# Tuning an antibody against a tetratricopeptide repeat protein

The target is a tetratricopeptide repeat protein from Hymenobacter siberiensis.

Target sequence: MYLAQKAWQLARQLNFDKGRGRAQGVIGMVLRERGELPKAYANQQIALQLSCQSHNPEGEASTLNGLGNISLDLRQYPEAIEHYRASEVLYRRL

Starting antibody Fv, with heavy (HC) and light (LC) chains each numbered sequentially: VH: DVQLKQSGSSLVQPSQSLSVTCTVSGFSLSDHGVHWVRQSPGKGLEWLGVIFSAGDTKYNAAFISRLSITKDNSKSQVFFKMNSLQARDTAIYYCARIYTFNGLSSGMDYWGQGTSVTVSS VL: DIQVTQTPSSLSASLGGKVTITCKTSQDVANNLAWYQHKPGKGPRLLIHYTSKLFPGIPSRFSGSGSGRDYSFSISNLEPEDIATYYCLQLFQGATFGGGTKLEIK

Predicted complex (target, then binder):
Amino acid sequence: MYLAQKAWQLARQLNFDKGRGRAQGVIGMVLRERGELPKAYANQQIALQLSCQSHNPEGEASTLNGLGNISLDLRQYPEAIEHYRASEVLYRRL
Amino acid sequence: DVQLKQSGSSLVQPSQSLSVTCTVSGFSLSDHGVHWVRQSPGKGLEWLGVIFSAGDTKYNAAFISRLSITKDNSKSQVFFKMNSLQARDTAIYYCARIYTFNGLSSGMDYWGQGTSVTVSS
Amino acid sequence: DIQVTQTPSSLSASLGGKVTITCKTSQDVANNLAWYQHKPGKGPRLLIHYTSKLFPGIPSRFSGSGSGRDYSFSISNLEPEDIATYYCLQLFQGATFGGGTKLEIK
């Protein structure tokens, strides 16, 4: 949490949406490992939005895969499939 | 032009089934999912279910035993079927397109005109 | 399923005034909360999505905030066209509408 929060602050100072997206993704992964699934999902949503704003399709695909994984942990299977398919479409374009 | 056009009004006898077809234009059902919502006099807006772009569905638990949502992407049609209607199911039934913002499903942006359904007593 | 409690069920306010409507969810919905305007004879209109983001074309006098289980929606500088019923909608697990708030302007 400290390292990810520090990275977020630096990204804000430098106005790098890509760096902020990575920090939010790391926070989401830590929260998922701790079982804080709604918070993990919220952090991945922010990471996805930042990847879209920075025109980073690799980040978008990775974050959508993360949302799929969290949706599986939540037992939200149709939503997980939707996230995984959206990730797959982006990877095929890359 | 994004449009959702629904089949017309129905008068339904108790215990019979309701079928509503939502025909879409201006977008592809392979790219957007569709929600179903009803408005009843006593309850306001009530979510019934969704069919996602991939074809998977999710239903409101109160309706799951009698509700079926399917689609045909090539015909641009979504099919709503609800069995065992009773007087309390009298409502206006809507289809609505999933709104996606930055890769997230964030609501319903375009709505059909509504299908008025009356269940006779 | 996630339950949504919307308050108040009705409001009366003056032109140019401000109103606030709240929604409480039974679970953390990760900011997946939208606000709708519904007028008789028309389909619902999306105003705000993801807690605070204005839908394209919606005036900035509509606003939203909140997190976790507690969400708020406000209309500033009320106009006659704002007479409607307003609903919140959670979209984290399936979807659930709030009970609605009927707004009248005196």

Every structure and binding change here is computed from modelled interfaces, not measured.

## Design 1: LC D28->K and LC Y50->L

The starting antibody is our first reference. Its LC D28 rests against target P38, and LC Y50 against target Q49.

Predicted affinity falls sharply with the pair, and the model cannot place the antibody reliably. A reversed charge near target K39 or the loss of an aromatic ring could be responsible, but this design cannot separate them.

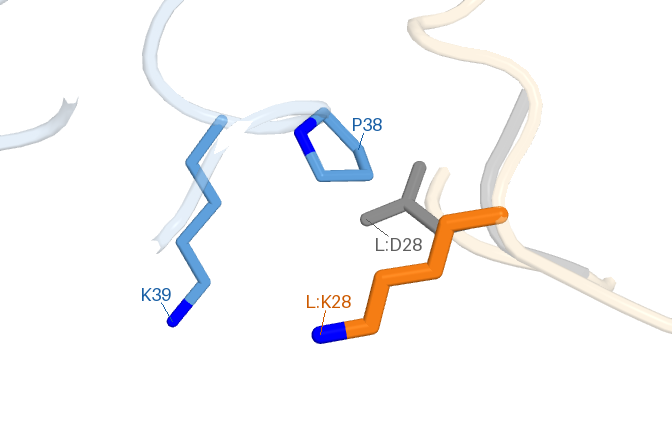
LC D28->K near target P38 and K39, with the old side chain gray, the new one orange and target residues blue. These views use one predicted model apiece and draw its polar contacts as dashes; the text goes by what most predictions agree on, which may be fewer bonds.

## Design 2: HC F52->H

HC F52, in CDR-H2, lies across target P78, E79 and E82.

The design ranks lower. Histidine reaches P78 and E82 but not E79, while HC K58 loosens against E79 and HC L104 leaves target L48. A smaller, more polar ring probably covers the proline and the glutamates' carbon chains less well.

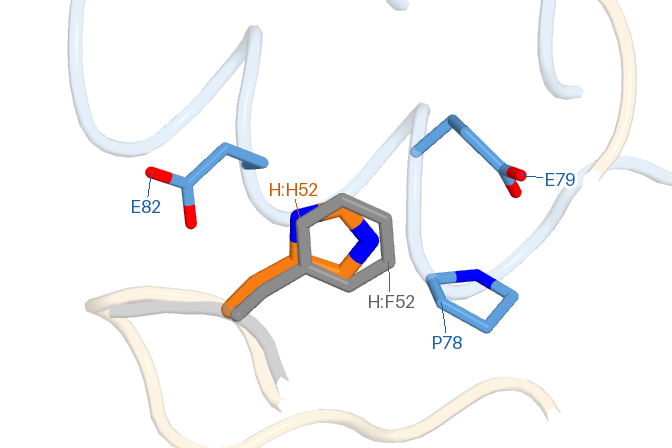
HC F52->H beside target P78, E79 and E82.

## Design 3: LC F92->I

LC F92, in CDR-L3, touches target P38, Y41 and L74, and its backbone hydrogen-bonds to Q76.

Predicted binding is weaker. Isoleucine keeps only Y41, and new hydrogen bonds from HC K58 and LC Q93 to target Q76 do not compensate. The branched side chain is still hydrophobic, but seems too short to span this patch.

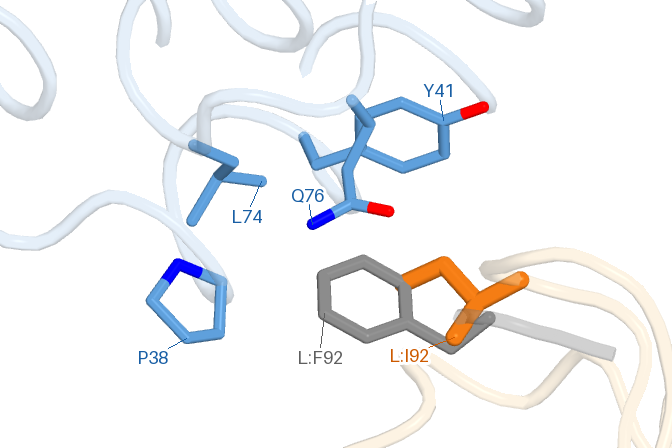
LC F92->I among target P38, Y41, L74 and Q76.

## Design 4: LC N32->H

LC N32, in CDR-L1, forms a hydrogen bond with target Q45.

This change is expected to reduce affinity greatly, and no dependable binding arrangement emerges. Histidine can form hydrogen bonds too, so the site may need the size and geometry of asparagine's amide, though there are no new contacts to check that against.

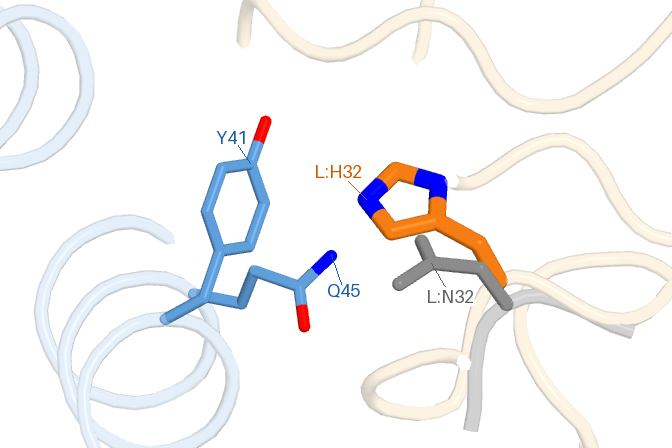
LC N32->H near target Y41 and Q45.

## Design 5: LC Y50->S

Here LC Y50, the CDR-L2 residue against target Q49, changes on its own.

The design ranks far lower. Serine makes no lasting contact, and LC A30 picks up target Y41 while losing its backbone hydrogen bond to Q45. The tyrosine ring may help seat the light chain on this helix, which could also account for design 1.

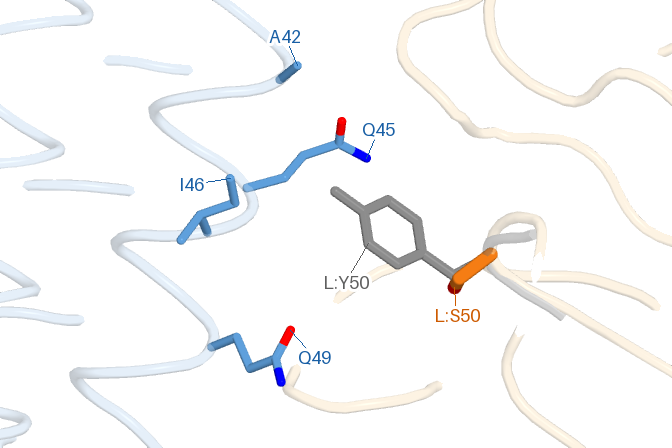
LC Y50->S facing target A42, Q45, I46 and Q49.

## Design 6: LC D28->N

This change removes the charge from LC D28, next to target P38, while preserving its shape.

Predicted affinity holds steady, so the reference stays. Asparagine meets P38 just as aspartate does. The negative charge appears dispensable, although that does not tell us whether a positive one is tolerated.

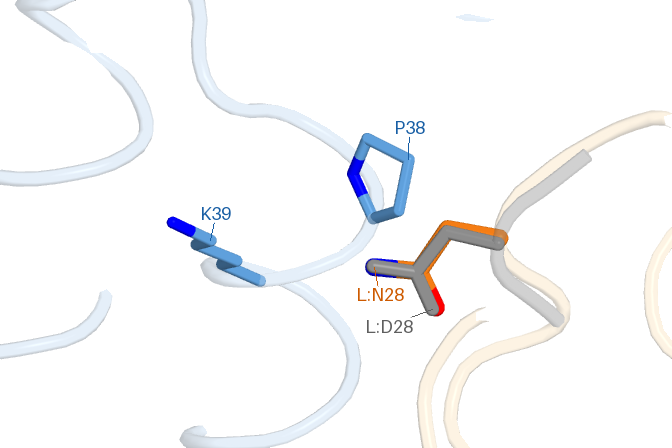
LC D28->N beside target P38 and K39.

## Design 7: HC K58->R

HC K58 lies against target E79 and forms a salt bridge with it.

The change is expected to enhance affinity, and this design becomes the reference. Arginine keeps both interactions, while LC F92 slips off target P38. The contacts do not explain the gain, though arginine's flat, charged tip may pair more readily with the carboxylate.

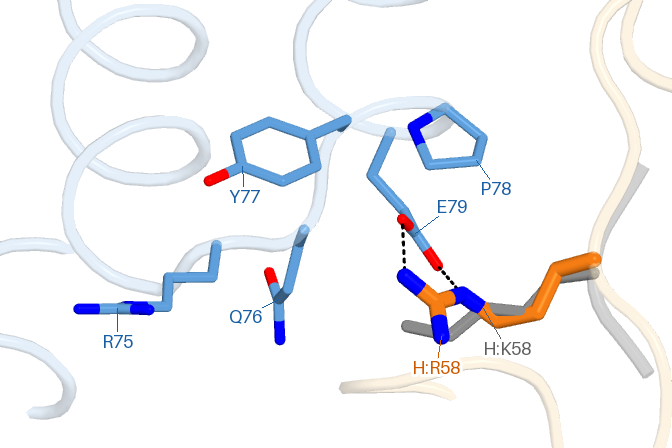
HC K58->R alongside target R75, Q76, Y77, P78 and E79.

## Design 8: HC S53->Y and LC Y50->H

HC S53 hydrogen-bonds to target E82 through both backbone and side chain. In the current reference, LC Y50 touches target Q45 and Q49.

Together, the changes rank lower. HC Y53 leans on E82 and R85 and bonds to the backbone of target A86, but gives up the hydrogen bonds to E82. LC H50 reaches only Q45. Either loss could matter.

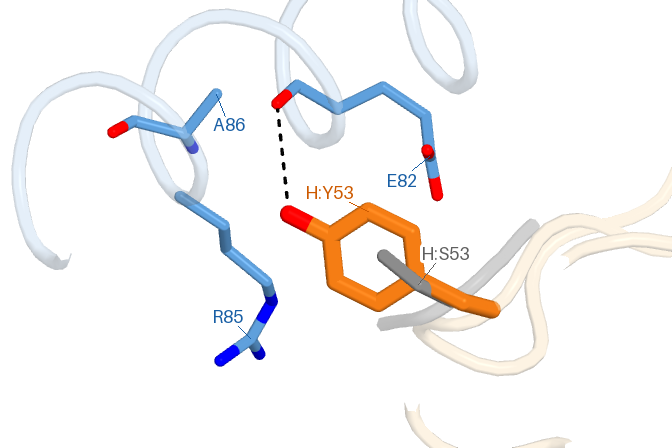
HC S53->Y near target E82, R85 and A86.

## Design 9: HC S53->T and LC Q93->G

HC S53, the hydrogen-bond partner of target E82, now changes alongside LC Q93, which only grazes target Q76 and E79.

Predicted binding is stronger, and both changes join HC R58 in the reference. Threonine preserves serine's bonds and adds close contact with E82, while glycine just brushes Q76. LC F92 regains target P38, and HC A54 loses a backbone bond to E82. The extra methyl group or a more flexible CDR-L3 might help, but neither is tested alone.

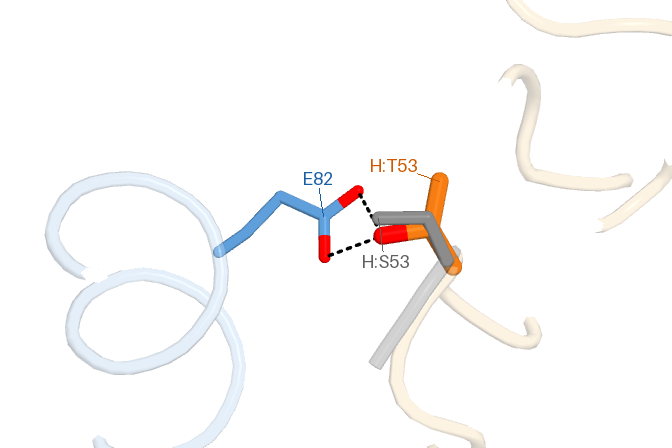
HC S53->T next to target E82.

## Design 10: HC T53->H

HC T53 sits against target E82, holding it with backbone and side-chain hydrogen bonds.

Predicted affinity falls. Histidine still touches and bonds to E82, but the backbone bond disappears, and LC Y50 loses target Q45. As with tyrosine in design 8, a ring seems to keep the loop's backbone from engaging the glutamate.

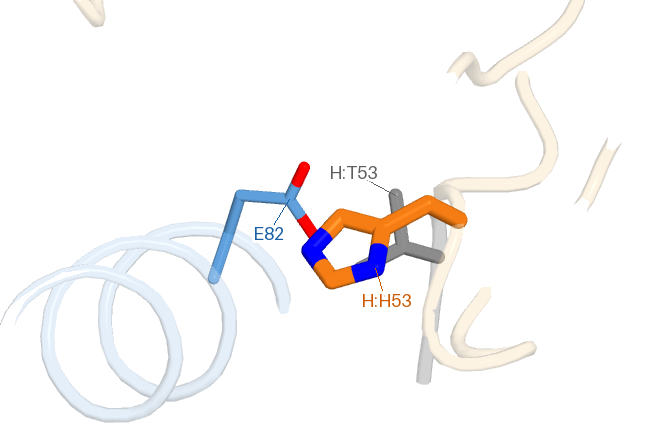
HC T53->H next to target E82.

## Design 11: LC F92->I

This change returns on the updated reference, where LC F92 spans target P38, Y41 and L74.

Predicted binding is much weaker. Isoleucine again keeps only Y41, and this time LC A30 also loses its backbone bond to target Q45. A penalty in both backgrounds supports the idea that this patch needs a broad side chain.

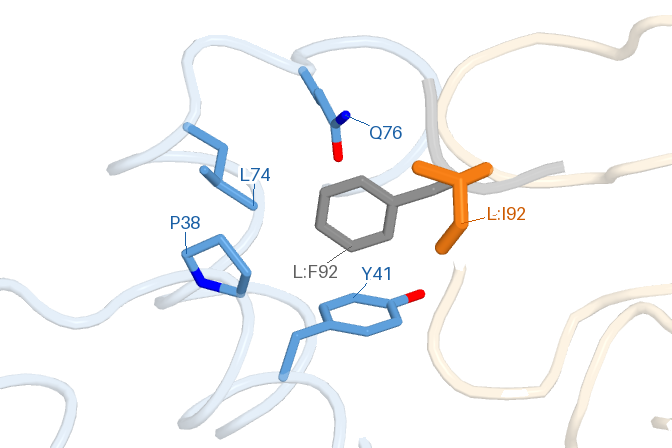
LC F92->I in the updated reference, with target P38, Y41, L74 and Q76.

## Design 12: HC T57->I

HC T57 has only a glancing contact with target P78.

The design ranks about level with the reference and is not kept. Isoleucine is just as peripheral, although neighboring HC R58 fits less closely against target E79. Added hydrophobicity probably has little to bury itself against here.

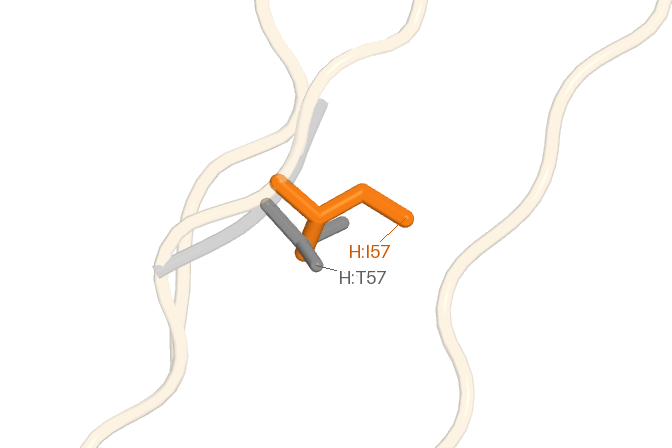
HC T57->I, with no target residue close enough to draw.

## Design 13: HC T57->R and HC R58->K

HC T57 skims target P78, while HC R58 makes the salt bridge to target E79.

Predicted affinity is essentially unchanged, and the reference stands. HC R57 stays at the margin, and lysine maintains the bridge. Given design 7, either arginine's advantage at HC 58 depends on context, or the added charge next door offsets its loss.

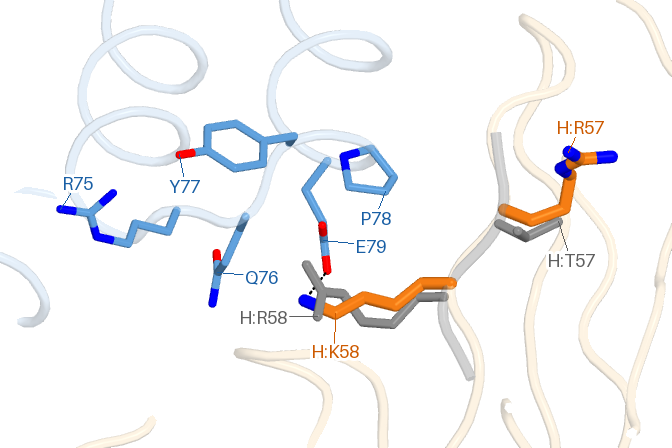
HC T57->R and HC R58->K near target R75, Q76, Y77, P78 and E79.

## Design 14: HC G103->Y

HC G103, in CDR-H3, makes only faint contact with target L48 and L64.

Predicted affinity rises, making this the new reference. Tyrosine nestles against target C52, E60, L64 and L90 and hydrogen-bonds to E60. HC L104 trades target Q45 for L67, and HC A54 recovers its backbone bond to E82. The ring likely fills a hydrophobic hollow that glycine leaves empty, with a polar partner waiting for its hydroxyl.

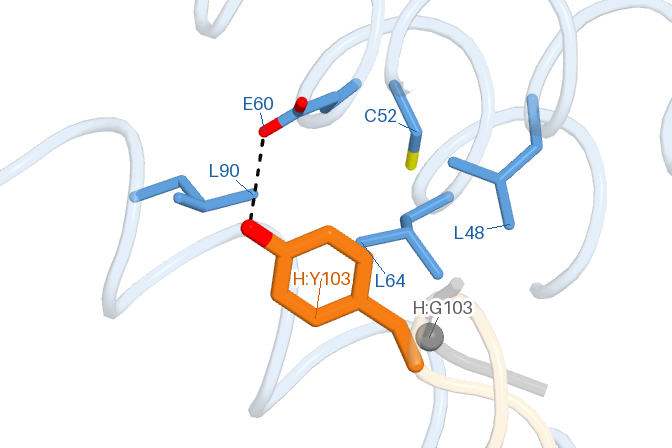
HC G103->Y among target L48, C52, E60, L64 and L90.

## Design 15: HC D56->F and HC Y103->E

HC D56 touches target P78, and HC Y103 occupies the site formed by target C52, E60, L64 and L90.

This pair ranks far lower, and the model finds no convincing way to dock it. Glutamate would put a negative charge among leucines and beside E60, a plausible cause. Phenylalanine might also crowd P78, so the blame remains unassigned.

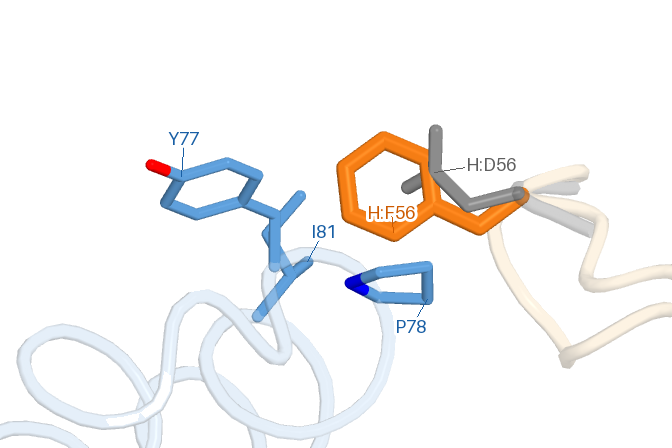
HC D56->F, laid onto the earlier design's pose, near target Y77, P78 and I81.

## Design 16: HC F52->W and HC I98->T

HC F52 covers target P78, E79 and E82, whereas HC I98 has no consistent contact with the target.

Predicted binding stays about the same, and neither change is carried forward. Tryptophan covers the same residues and adds a hydrogen bond to E79, with no evident net benefit. HC T98 remains out of contact.

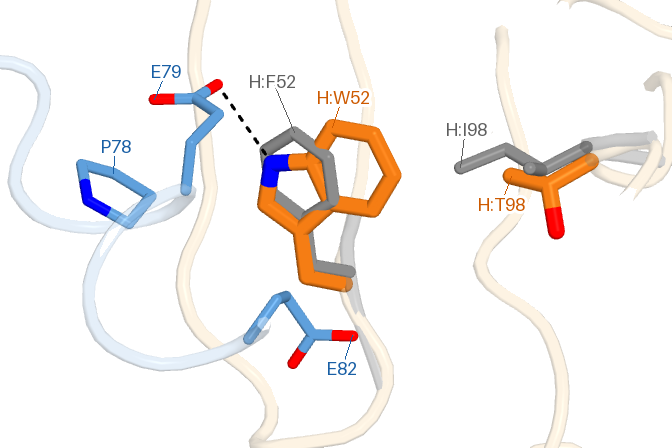
HC F52->W and HC I98->T, shown with target P78, E79 and E82.

## Design 17: HC F52->W

Now HC F52 changes alone, over the same target P78, E79 and E82.

The ranking hardly moves, so phenylalanine stays. Tryptophan retains those contacts without the hydrogen bond to E79, and LC A30 gains target Y41. Set beside histidine in design 2, this suggests that a largely nonpolar ring is what counts and extra size adds little.

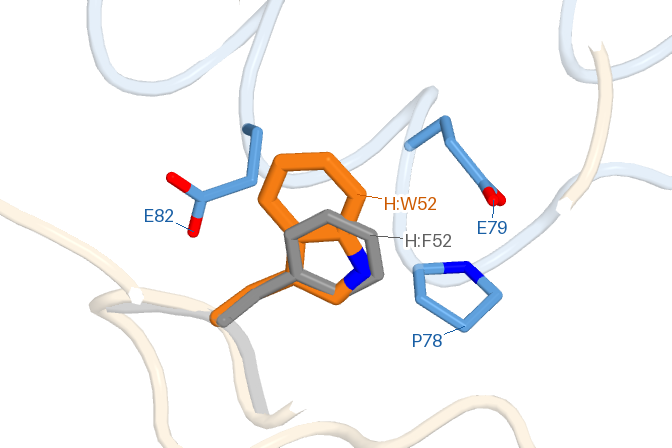
HC F52->W over target P78, E79 and E82.

## Design 18: HC T57->S

This change trims a methyl group from HC T57, on the fringe of target P78.

No real shift in affinity is predicted, and the reference is retained. Serine is equally marginal. Like isoleucine and arginine before it, it probably has too little contact to matter.

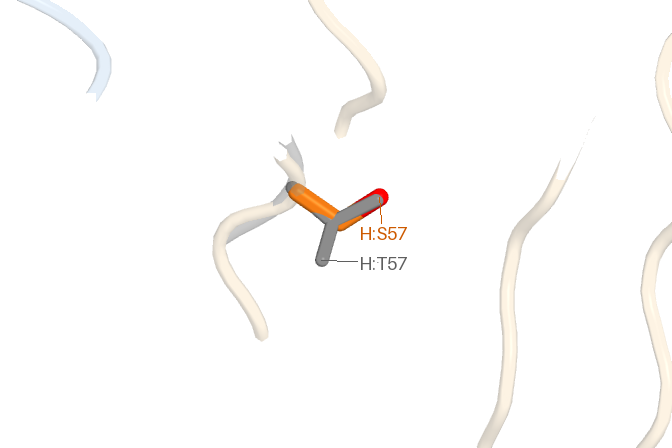
HC T57->S, with no target residue near enough to show.

## What the target wants

The best design overall is design 14, which carries HC S53->T, HC K58->R, HC G103->Y and LC Q93->G. It ranks far higher than the starting antibody, and its interface is modelled with confidence.

Final sequences: VH: DVQLKQSGSSLVQPSQSLSVTCTVSGFSLSDHGVHWVRQSPGKGLEWLGVIFTAGDTRYNAAFISRLSITKDNSKSQVFFKMNSLQARDTAIYYCARIYTFNYLSSGMDYWGQGTSVTVSS VL: DIQVTQTPSSLSASLGGKVTITCKTSQDVANNLAWYQHKPGKGPRLLIHYTSKLFPGIPSRFSGSGSGRDYSFSISNLEPEDIATYYCLQLFGGATFGGGTKLEIK

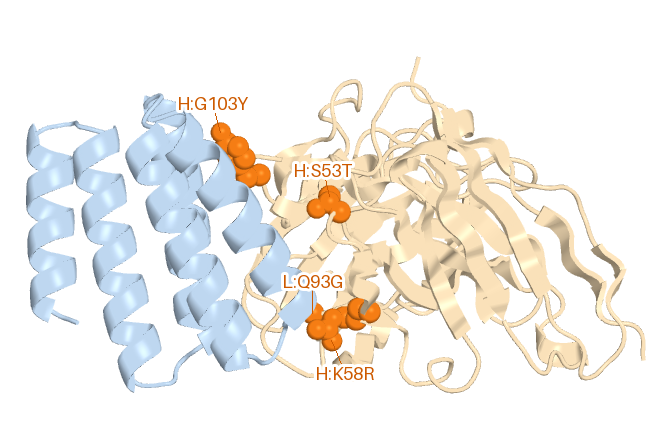
The final complex, with the target pale blue, the antibody pale orange and side chains that differ from the start as orange spheres.

In CDR-H3, the predictions favor filling the target's leucine-rich hollow. Tyrosine at HC 103 pairs a ring for target L64 and L90 with a hydrogen bond to E60, while HC L104 covers target L48 and L67. Glycine leaves this opportunity unused, and an acidic residue is suspect, though tested only in a pair.

Along target P78, E79 and E82, they favor phenylalanine or tryptophan at HC 52 and a small hydroxyl-bearing residue at HC 53. Histidine is best avoided at both. A positive side chain at HC 58 suits target E79, with arginine ahead in the direct comparison.

On the light chain, they favor keeping LC F92 across target P38, Y41 and L74, with the small amide of LC N32 and the ring of LC Y50 at target Q45. Shrinking LC 50 or LC 92, or putting histidine at LC 32, is expected to reduce affinity, often severely. There is more freedom at the edges, where LC 28 accepts asparagine and HC 57 tolerates varied side chains with no predicted gain.